# An antibody Fv against a bacterial DUF3791 domain-containing protein

The binder covered a largely helical surface of a bacterial DUF3791 domain-containing protein. Aromatic side chains, a valine and a proline gave this surface its nonpolar character, and aspartates and glutamates lay alongside them.

Target sequence: MDKKILEFITFTIGSIANSVHKSPSEIYKILKQTNIIDGYLVPAYDVLHTFSRQYLVNDIIEFLEEKGVKLC

Starting Fv: VH: QVQLVQSGSEVKKPGASVTVSCKASGYNLLHYLSHWVRQAPGQGLEWIGWITYINDASNYGQKFEDRVSMTRETSISTAYMELRSLRSDDTAVYYCLTSRIRRDSGIKYWGQGTLVTVSS VL: DIQMTQSPSTLSASVGDRVTITCRASQTVYQNLAWYQQKPGKAPNILIYKASDLKNGVPARFSGGGSGTEFTLTISGLQPDDFATYYCQQNYSLPITFGQGTKVEIK

This is the structural model for those sequences.
Amino acid sequence: MDKKILEFITFTIGSIANSVHKSPSEIYKILKQTNIIDGYLVPAYDVLHTFSRQYLVNDIIEFLEEKGVKLC
Amino acid sequence: QVQLVQSGSEVKKPGASVTVSCKASGYNLLHYLSHWVRQAPGQGLEWIGWITYINDASNYGQKFEDRVSMTRETSISTAYMELRSLRSDDTAVYYCLTSRIRRDSGIKYWGQGTLVTVSS
Amino acid sequence: DIQMTQSPSTLSASVGDRVTITCRASQTVYQNLAWYQQKPGKAPNILIYKASDLKNGVPARFSGGGSGTEFTLTISGLQPDDFATYYCQQNYSLPITFGQGTKVEIK
């Protein structure tokens, strides 16, 4: 895995964790189980890293809700 | 159903530029990528680049970086691809395609194609 | 870039035959593989996405298999309408990339 993509995944997890007041470990598990890390963050890195933090976090929260997962 | 409608065929001389437009019918494309590919006569499909509708983020194939520009006009759901410094081996059918940024479903729609002919 | 290699380049078969086209990726694309059919003078039409999911309206004689780096498109009971060129395309990583194509000719 490219170092920049790994840094982006870490940044994304932390940003969501701060936004929803959950641990980074819990967010990682959820994103892994729903295939968002390997199926979205990695393959779409070139697009997603251009988004603002707020837009990215909201996009992933919505994606999780489409998959039946609520973080609140 | 969404359709992509491309601008009409073009005949150009070497050294000229061409711009191909691609209009999506009927809705907001903020969560989509616009891709461009081409197919020379009797050849396979060659990717040129993509652009987002949300923030102008784009990426071009290395072969095209110095000669291609992609733009979008989100209010009319239209993407544009300009190819400059045309050569005879740029003769091809140019297609626009869309995919969701969430890449679960692959390529959503293809335009009908635009033939660009480069000849003296 | 992820390179996609199809085989064979050309395939001759009779109506009713079962034919299989193979696509190999230079690295894993997981299940992010599509198959397209293209007839002369027309844009490619998607047949299969996510390696094995048949697009609505595509005849059931088309099926896809595989994952990771090796994929197949199978046509069970080839029909005259299936005379076309077929492409695989990975949608895992940007840039999207295509196989070089397989021309299916009716014998």

All structures and binding effects described here came from computational prediction, not from experiment. Residues are numbered sequentially along each chain, without an antibody numbering scheme.

In the starting model, heavy-chain Leu33, Trp50 and Ile101 gathered around target Val47, while CDR-H2 lay over target Thr50, Phe51 and Tyr55. Heavy-chain His31 also reached Tyr55, heavy-chain Arg102 met the target's Asp59, Glu62 and Glu66, and light-chain Tyr92 rested on target Pro43. Each trial altered the parent, meaning the best design up to that point, and was judged against it.

## 1. Heavy-chain Leu30 and Asp56

With asparagine in place of heavy-chain Leu30 and glycine in place of heavy-chain Asp56, computed binding went up. The leucine had only grazed target Tyr55, whereas Asn30 made a backbone hydrogen bond to it, and light-chain Ser93 came to rest on target Pro43. Position 56 had no stable contact before or after, though glycine may have eased the turn of CDR-H2. Neither replacement was tested alone, and both were carried forward.

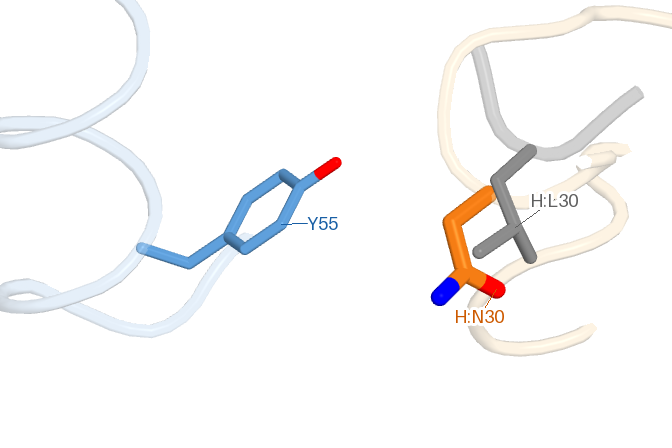
Asparagine in place of heavy-chain Leu30 beside target Tyr55, with the old side chain gray, the new one orange and the target blue. Throughout, dashed lines are the polar contacts of just the one model drawn; the text goes by what most predictions agree on, which may be fewer bonds.

## 2. Heavy-chain Asn55 and Asp104

Serine in place of heavy-chain Asn55, together with glutamate in place of heavy-chain Asp104, weakened the modelled interaction. Asn55 had hydrogen-bonded to both the backbone and the side chain of target Thr50, and the shorter serine missed the backbone. Glu104 no longer sat close to the like charge of target Glu66, but heavy-chain Arg100 lost its salt bridge to that residue, and light-chain Ser93 left target Pro43. Either replacement could have been responsible, and neither was kept.

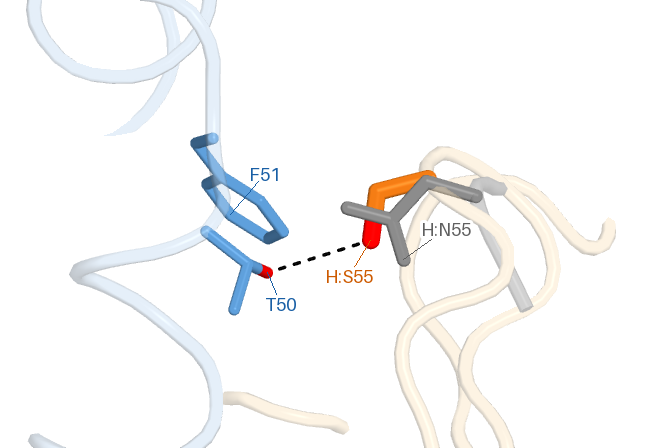
Serine in place of heavy-chain Asn55, with target Thr50 and Phe51.

## 3. Heavy-chain Asn59

Arginine in place of heavy-chain Asn59 left computed binding about level. A glancing contact with target Asp46 became a salt bridge, and heavy-chain Arg103 settled against target Pro43. The new ion pair may only have repaid the cost of drawing its charges out of water. The parent was retained.

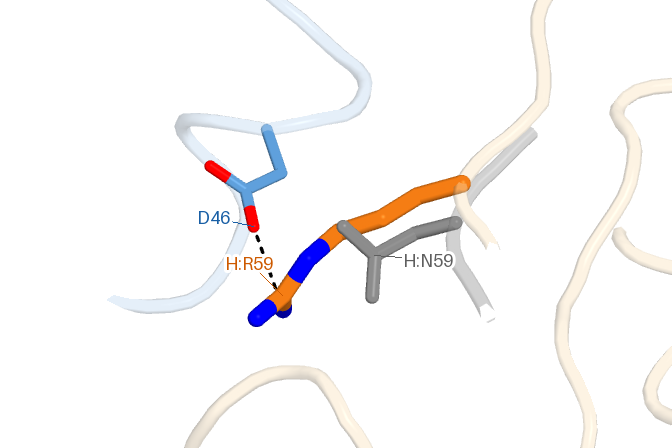
Arginine in place of heavy-chain Asn59, with target Asp46.

## 4. Heavy-chain Ile54

With arginine in place of heavy-chain Ile54, the modelled interaction was essentially unchanged. Both side chains lay against target Phe51 and Tyr55, suggesting that arginine's long stem could stand in for isoleucine on these rings. Heavy-chain Asn55 and Ile101 also gained contact with Phe51, to no evident benefit, and the parent kept its isoleucine.

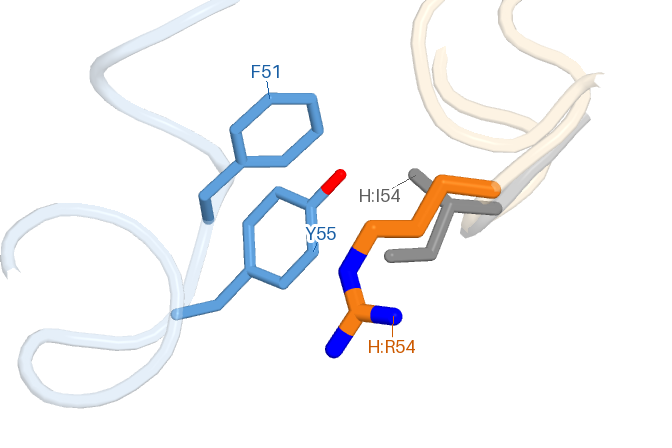
Arginine in place of heavy-chain Ile54, with target Phe51 and Tyr55.

## 5. Heavy-chain Arg102

Tyrosine in place of heavy-chain Arg102 was predicted to diminish binding sharply. This CDR-H3 arginine had lain against target Tyr40 and Phe63, hydrogen-bonded to the backbone of target Asp59, and formed salt bridges with Asp59, Glu62 and Glu66. Its nonpolar stem and charged tip suited a site where rings adjoined acids, and a neutral tyrosine presumably could not serve both. The variant could not be placed reliably on the target and was dropped.

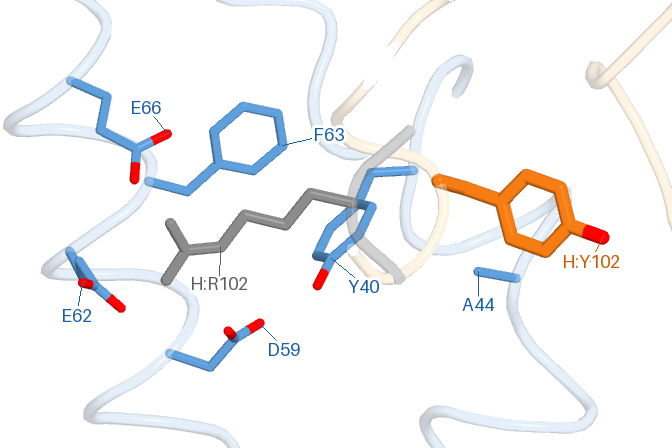
Tyrosine in place of heavy-chain Arg102, with target Tyr40, Asp59, Glu62, Phe63 and Glu66.

## 6. Heavy-chain Arg102 and light-chain Ser93

Leucine in place of heavy-chain Arg102 and leucine in place of light-chain Ser93 sent computed binding far down. Ser93 had touched target Pro43, but the new complex was too uncertain to show what either leucine did. Leucine had no charge to offer the target's acids, so losing Arg102 was the likely cause, although the light-chain replacement may have contributed. The parent stood.

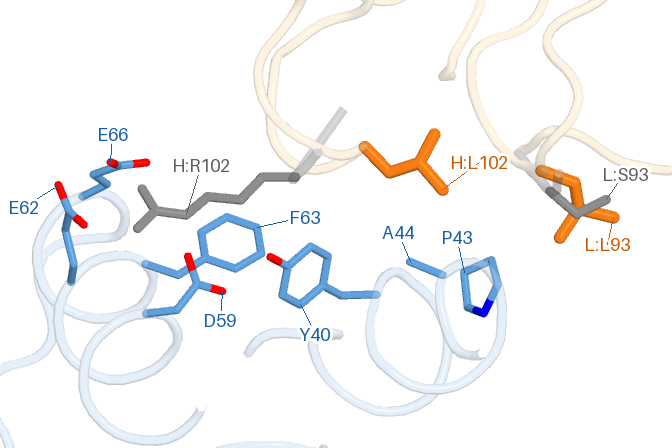
Leucines in place of heavy-chain Arg102 and light-chain Ser93, with target Tyr40, Pro43, Asp59, Glu62, Phe63 and Glu66.

## 7. Heavy-chain Arg102, light-chain Tyr92 and Ser93

This trial put glycine in place of heavy-chain Arg102, arginine in place of light-chain Tyr92 and threonine in place of light-chain Ser93, and the modelled interaction got weaker. Besides removing the Arg102 side chain, it removed a tyrosine that had covered target Pro43 and hydrogen-bonded to the backbone of target Asp38. No dependable arrangement emerged, so contacts could not explain why the decline was milder than in trials 5 and 6. Nothing was carried forward.

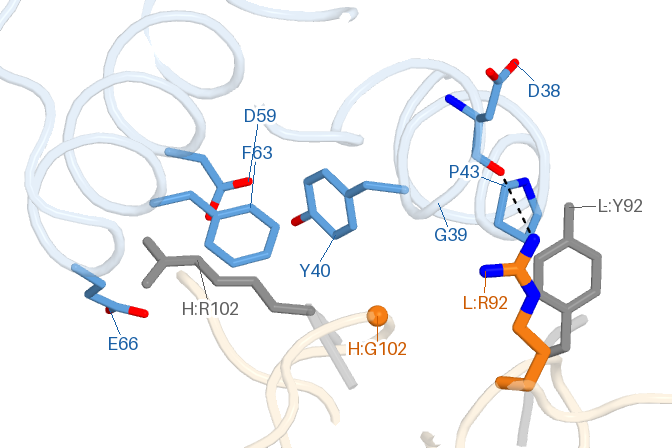
Glycine in place of heavy-chain Arg102 and arginine in place of light-chain Tyr92, with target Asp38, Tyr40, Pro43, Asp59, Phe63 and Glu66.

## 8. Heavy-chain Lys108

Alanine in place of heavy-chain Lys108 was predicted to boost binding. Neither residue made a lasting contact with the target. Heavy-chain Asn30 and His31 even lost their hydrogen bonds to target Tyr55, and light-chain Ser93 came off target Pro43. The contacts therefore did not explain the gain, though an indirect effect at the base of CDR-H3 was possible. This design became the parent.

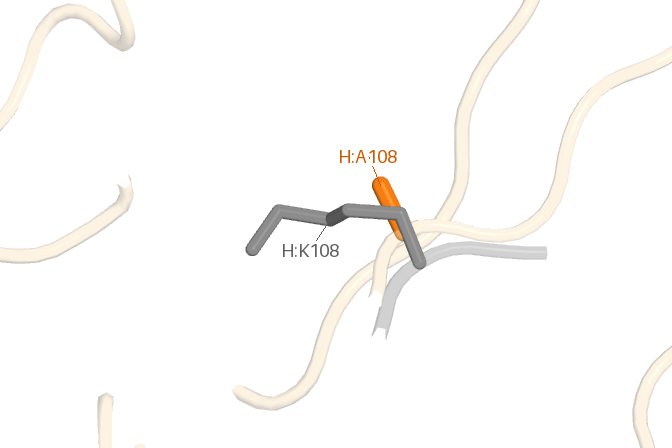
Alanine in place of heavy-chain Lys108, with no target residue near enough to draw.

## 9. Heavy-chain Arg103

With glutamine in place of heavy-chain Arg103, the modelled interaction got much weaker. The arginine had merely brushed target Gly39, and the glutamine merely brushed target Pro43. Heavy-chain Asp104 also ceased to sit near target Glu66, which should have done no harm. These small differences did not account for so large a loss; the positive charge may have mattered at longer range, or the arginine may have shaped the loop. Arg103 stayed.

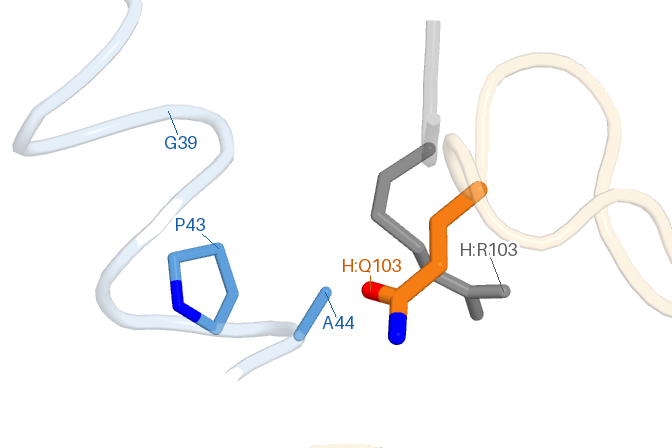
Glutamine in place of heavy-chain Arg103, with target Gly39, Pro43 and Ala44.

## 10. Heavy-chain His31 and Ile54

Arginine in place of heavy-chain His31 and arginine in place of heavy-chain Ile54 made little difference to computed binding. His31 had only skimmed target Tyr55, Asp59 and Glu62, whereas Arg31 formed salt bridges with both acids. Arg54 lay on target Phe51 and Tyr55, as in trial 4. Added ion pairs again brought no clear advantage, and the parent remained as it was.

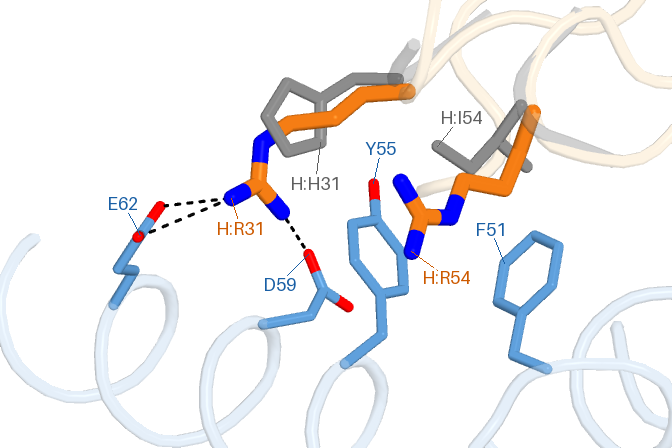
Arginines in place of heavy-chain His31 and Ile54, with target Phe51, Tyr55, Asp59 and Glu62.

## 11. Heavy-chain His31, Ile54 and Ala108

The heavy chain received arginine in place of His31, histidine in place of Ile54 and leucine in place of Ala108, and the modelled interaction got stronger. Arg31 again paired with target Asp59 and Glu62, but now also lay against target Tyr55 and Asp59 and hydrogen-bonded to the tyrosine. Neighbouring heavy-chain Asn30 closed onto the same tyrosine through packing and hydrogen bonds. His54 kept the contacts with target Phe51 and Tyr55, while Leu108 had no consistent partner on the target.

A closer fit around Tyr55 was a plausible explanation. Because Arg31 had also appeared in trial 10 without a gain, the credit belonged to the combination, and all three replacements entered the parent.

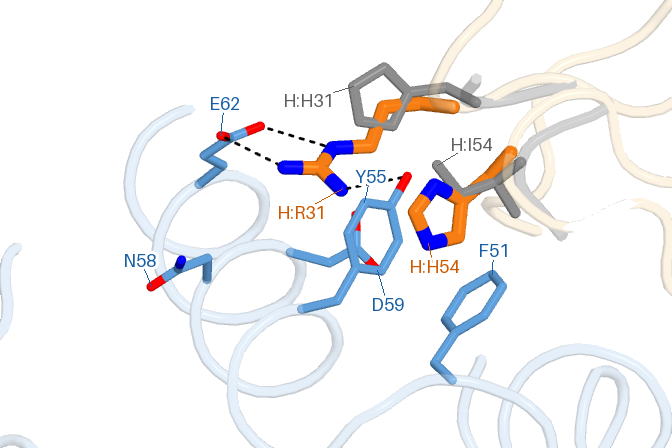
Arginine in place of heavy-chain His31 and histidine in place of heavy-chain Ile54, with target Phe51, Tyr55, Asn58, Asp59 and Glu62.

## 12. Heavy-chain Arg100

Tyrosine in place of heavy-chain Arg100 brought computed binding down. The salt bridge to target Glu66 gave way to a hydrogen bond, probably a poorer match for a carboxylate. Farther away, heavy-chain Asn30 lost part of its hold on target Tyr55, and heavy-chain Asn55 left target Phe51. The replacement was discarded.

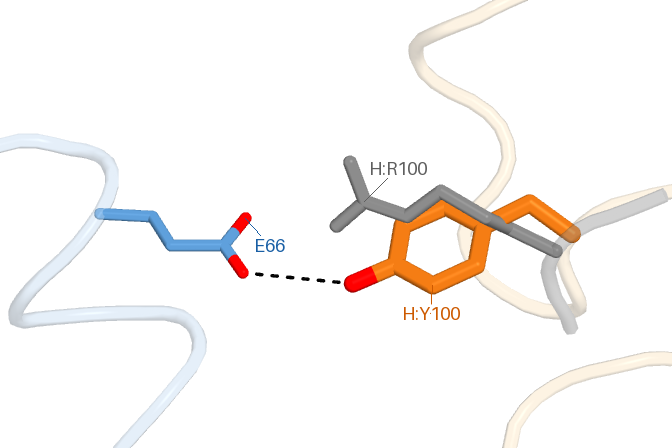
Tyrosine in place of heavy-chain Arg100, with target Glu66.

## 13. Heavy-chain His54, Arg100 and Arg102

Arginine in place of His54, aspartate in place of Arg100 and threonine in place of Arg102, all in the heavy chain, were predicted to diminish binding greatly. The Fv shifted on the target. Asp100 found no stable partner, Thr102 sat against target Tyr40 and Pro43, and heavy-chain Asn30 lost target Tyr55.

Arg54 now paired with target Asp59 and Glu62, while heavy-chain Arg31 reached target Tyr40, Phe63 and Glu66. Other arginines had thus taken over the former partners of Arg102, apparently without making up for the disrupted fit. The parent was kept.

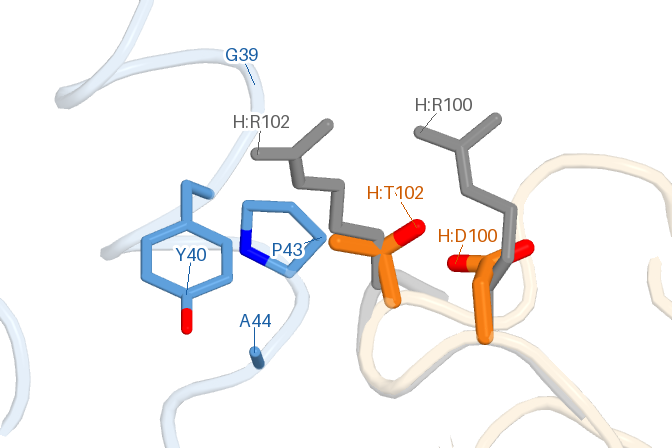
Threonine in place of heavy-chain Arg102 and aspartate in place of heavy-chain Arg100, with the old binder laid onto the new pose beside target Gly39, Tyr40, Pro43 and Ala44.

## 14. Heavy-chain Ile101

With methionine in place of heavy-chain Ile101, computed binding held steady. Both residues nestled against target Tyr40, Val47 and Phe51, so this hydrophobic patch seemed to accept a branched or an unbranched side chain. Isoleucine remained in the parent.

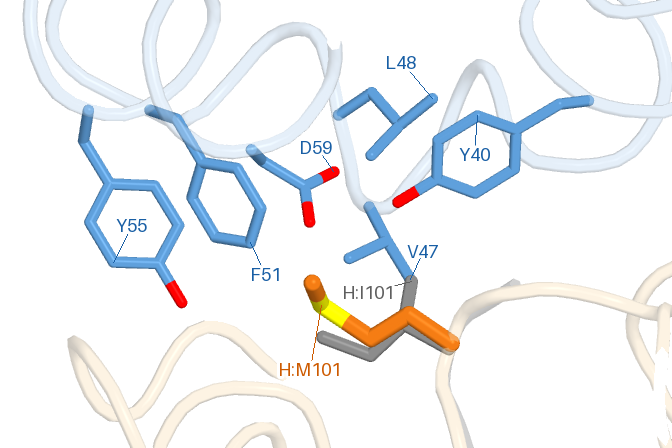
Methionine in place of heavy-chain Ile101, with target Tyr40, Val47, Leu48 and Phe51.

## 15. Heavy-chain Arg31

Tyrosine in place of heavy-chain Arg31 made the modelled interaction weaker. The ring still lay against target Tyr55 and Asp59, and it hydrogen-bonded to target Glu62, but the salt bridges and the hydrogen bond to Tyr55 were gone. Heavy-chain Asn30 also loosened from Tyr55, while heavy-chain Thr52 gained contact with target Phe51. In this setting arginine appeared to supply something that bulk alone could not, most likely its charge, and it was retained.

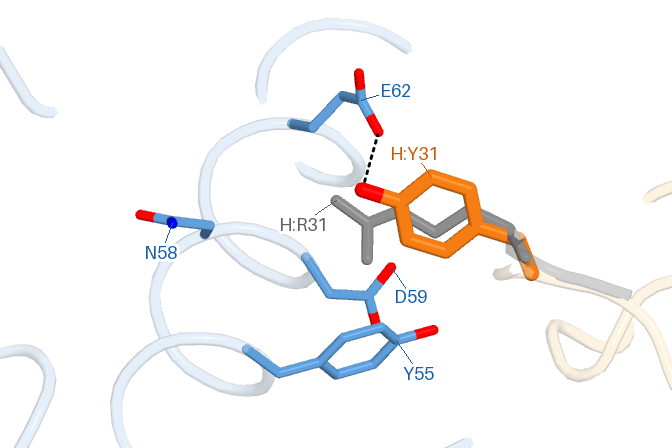
Tyrosine in place of heavy-chain Arg31, with target Tyr55, Asn58, Asp59 and Glu62.

## 16. Heavy-chain Arg100 and light-chain Tyr92

With lysine in place of heavy-chain Arg100 and glycine in place of light-chain Tyr92, computed binding went down steeply. Lysine kept the charge but not the salt bridge to target Glu66, perhaps for lack of arginine's reach and forked tip. Glycine lost the hydrogen bond to the backbone of target Asp38 and scarcely met target Pro43. The two effects could not be separated, and both replacements were dropped.

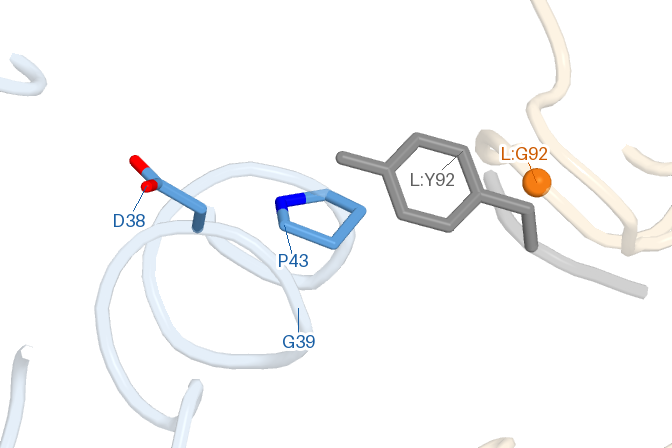
Glycine in place of light-chain Tyr92, with target Asp38, Gly39 and Pro43.

## 17. Heavy-chain Asn55, Arg102 and Arg103

A heavy chain with aspartate in place of Asn55, asparagine in place of Arg102 and tyrosine in place of Arg103 was predicted to diminish binding severely. In the parent, Asn55 had engaged target Thr50 and Phe51, Arg102 the acids and adjoining rings, and Arg103 target Pro43. The variant had no trustworthy placement. Removing two positive charges and adding a negative one probably suited this acidic surface poorly, and the parent stood.

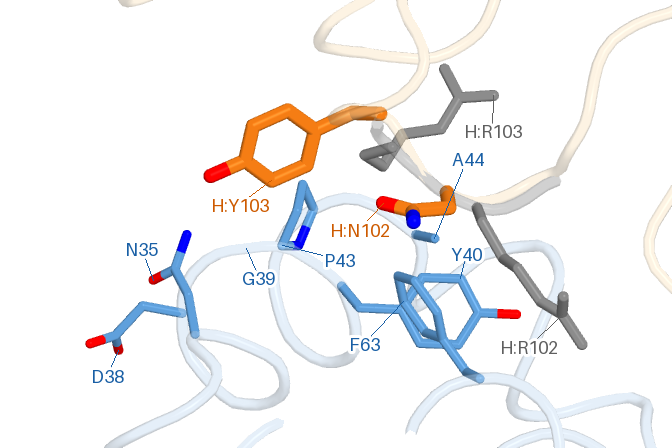
Asparagine in place of heavy-chain Arg102 and tyrosine in place of heavy-chain Arg103, with target Asp38, Tyr40, Pro43 and Phe63.

## The resulting design and what the predictions favored

The best design overall came from trial 11, and its computed binding was far above that of the starting Fv. Its heavy chain carried asparagine in place of Leu30, arginine in place of His31, histidine in place of Ile54, glycine in place of Asp56 and leucine in place of Lys108. The light chain was unchanged.

Final Fv: VH: QVQLVQSGSEVKKPGASVTVSCKASGYNLNRYLSHWVRQAPGQGLEWIGWITYHNGASNYGQKFEDRVSMTRETSISTAYMELRSLRSDDTAVYYCLTSRIRRDSGILYWGQGTLVTVSS VL: DIQMTQSPSTLSASVGDRVTITCRASQTVYQNLAWYQQKPGKAPNILIYKASDLKNGVPARFSGGGSGTEFTLTISGLQPDDFATYYCQQNYSLPITFGQGTKVEIK

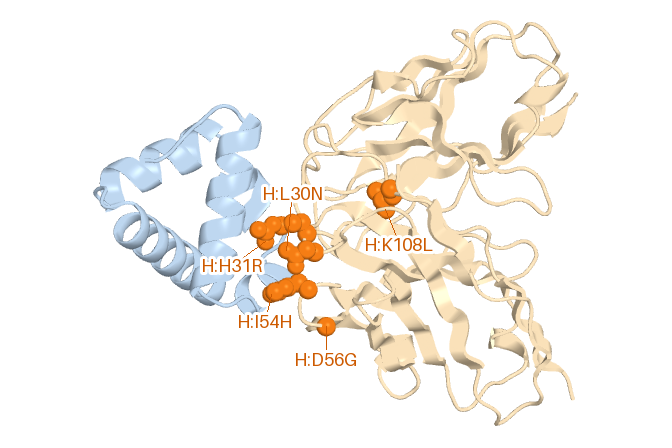
The whole final complex, with the target pale blue, the binder pale orange and the side chains that differ from the start as orange spheres.

Above all, the predictions favored arginines facing the target's Asp59, Glu62 and Glu66. Heavy-chain Arg102 joined those acids to target Tyr40 and Phe63, with heavy-chain Arg31 and Arg100 in support. Heavy-chain Arg103 was strongly preferred to glutamine despite its modest contacts. Extra positive charge was not rewarded everywhere, since arginine alone at heavy-chain position 54 or 59 changed little.

Elsewhere, the favored models had a hydrophobic residue, isoleucine or methionine, at heavy-chain position 101, beside the untested Leu33 and Trp50 of that chain around target Val47. They enclosed target Tyr55 with heavy-chain Asn30, Arg31 and a side chain at position 54 able to lie against aromatic rings. They also kept the amide of heavy-chain Asn55 on target Thr50 and the ring of light-chain Tyr92 on target Pro43, although those two were only altered alongside other residues. Away from the contacts, alanine was preferred to lysine at heavy-chain position 108, and leucine was accepted in combination.

The predictions argued against trimming heavy-chain Asn55 or light-chain Tyr92, against assuming that lysine could stand in for arginine, and most firmly against neutral or acidic replacements for the CDR-H3 arginines.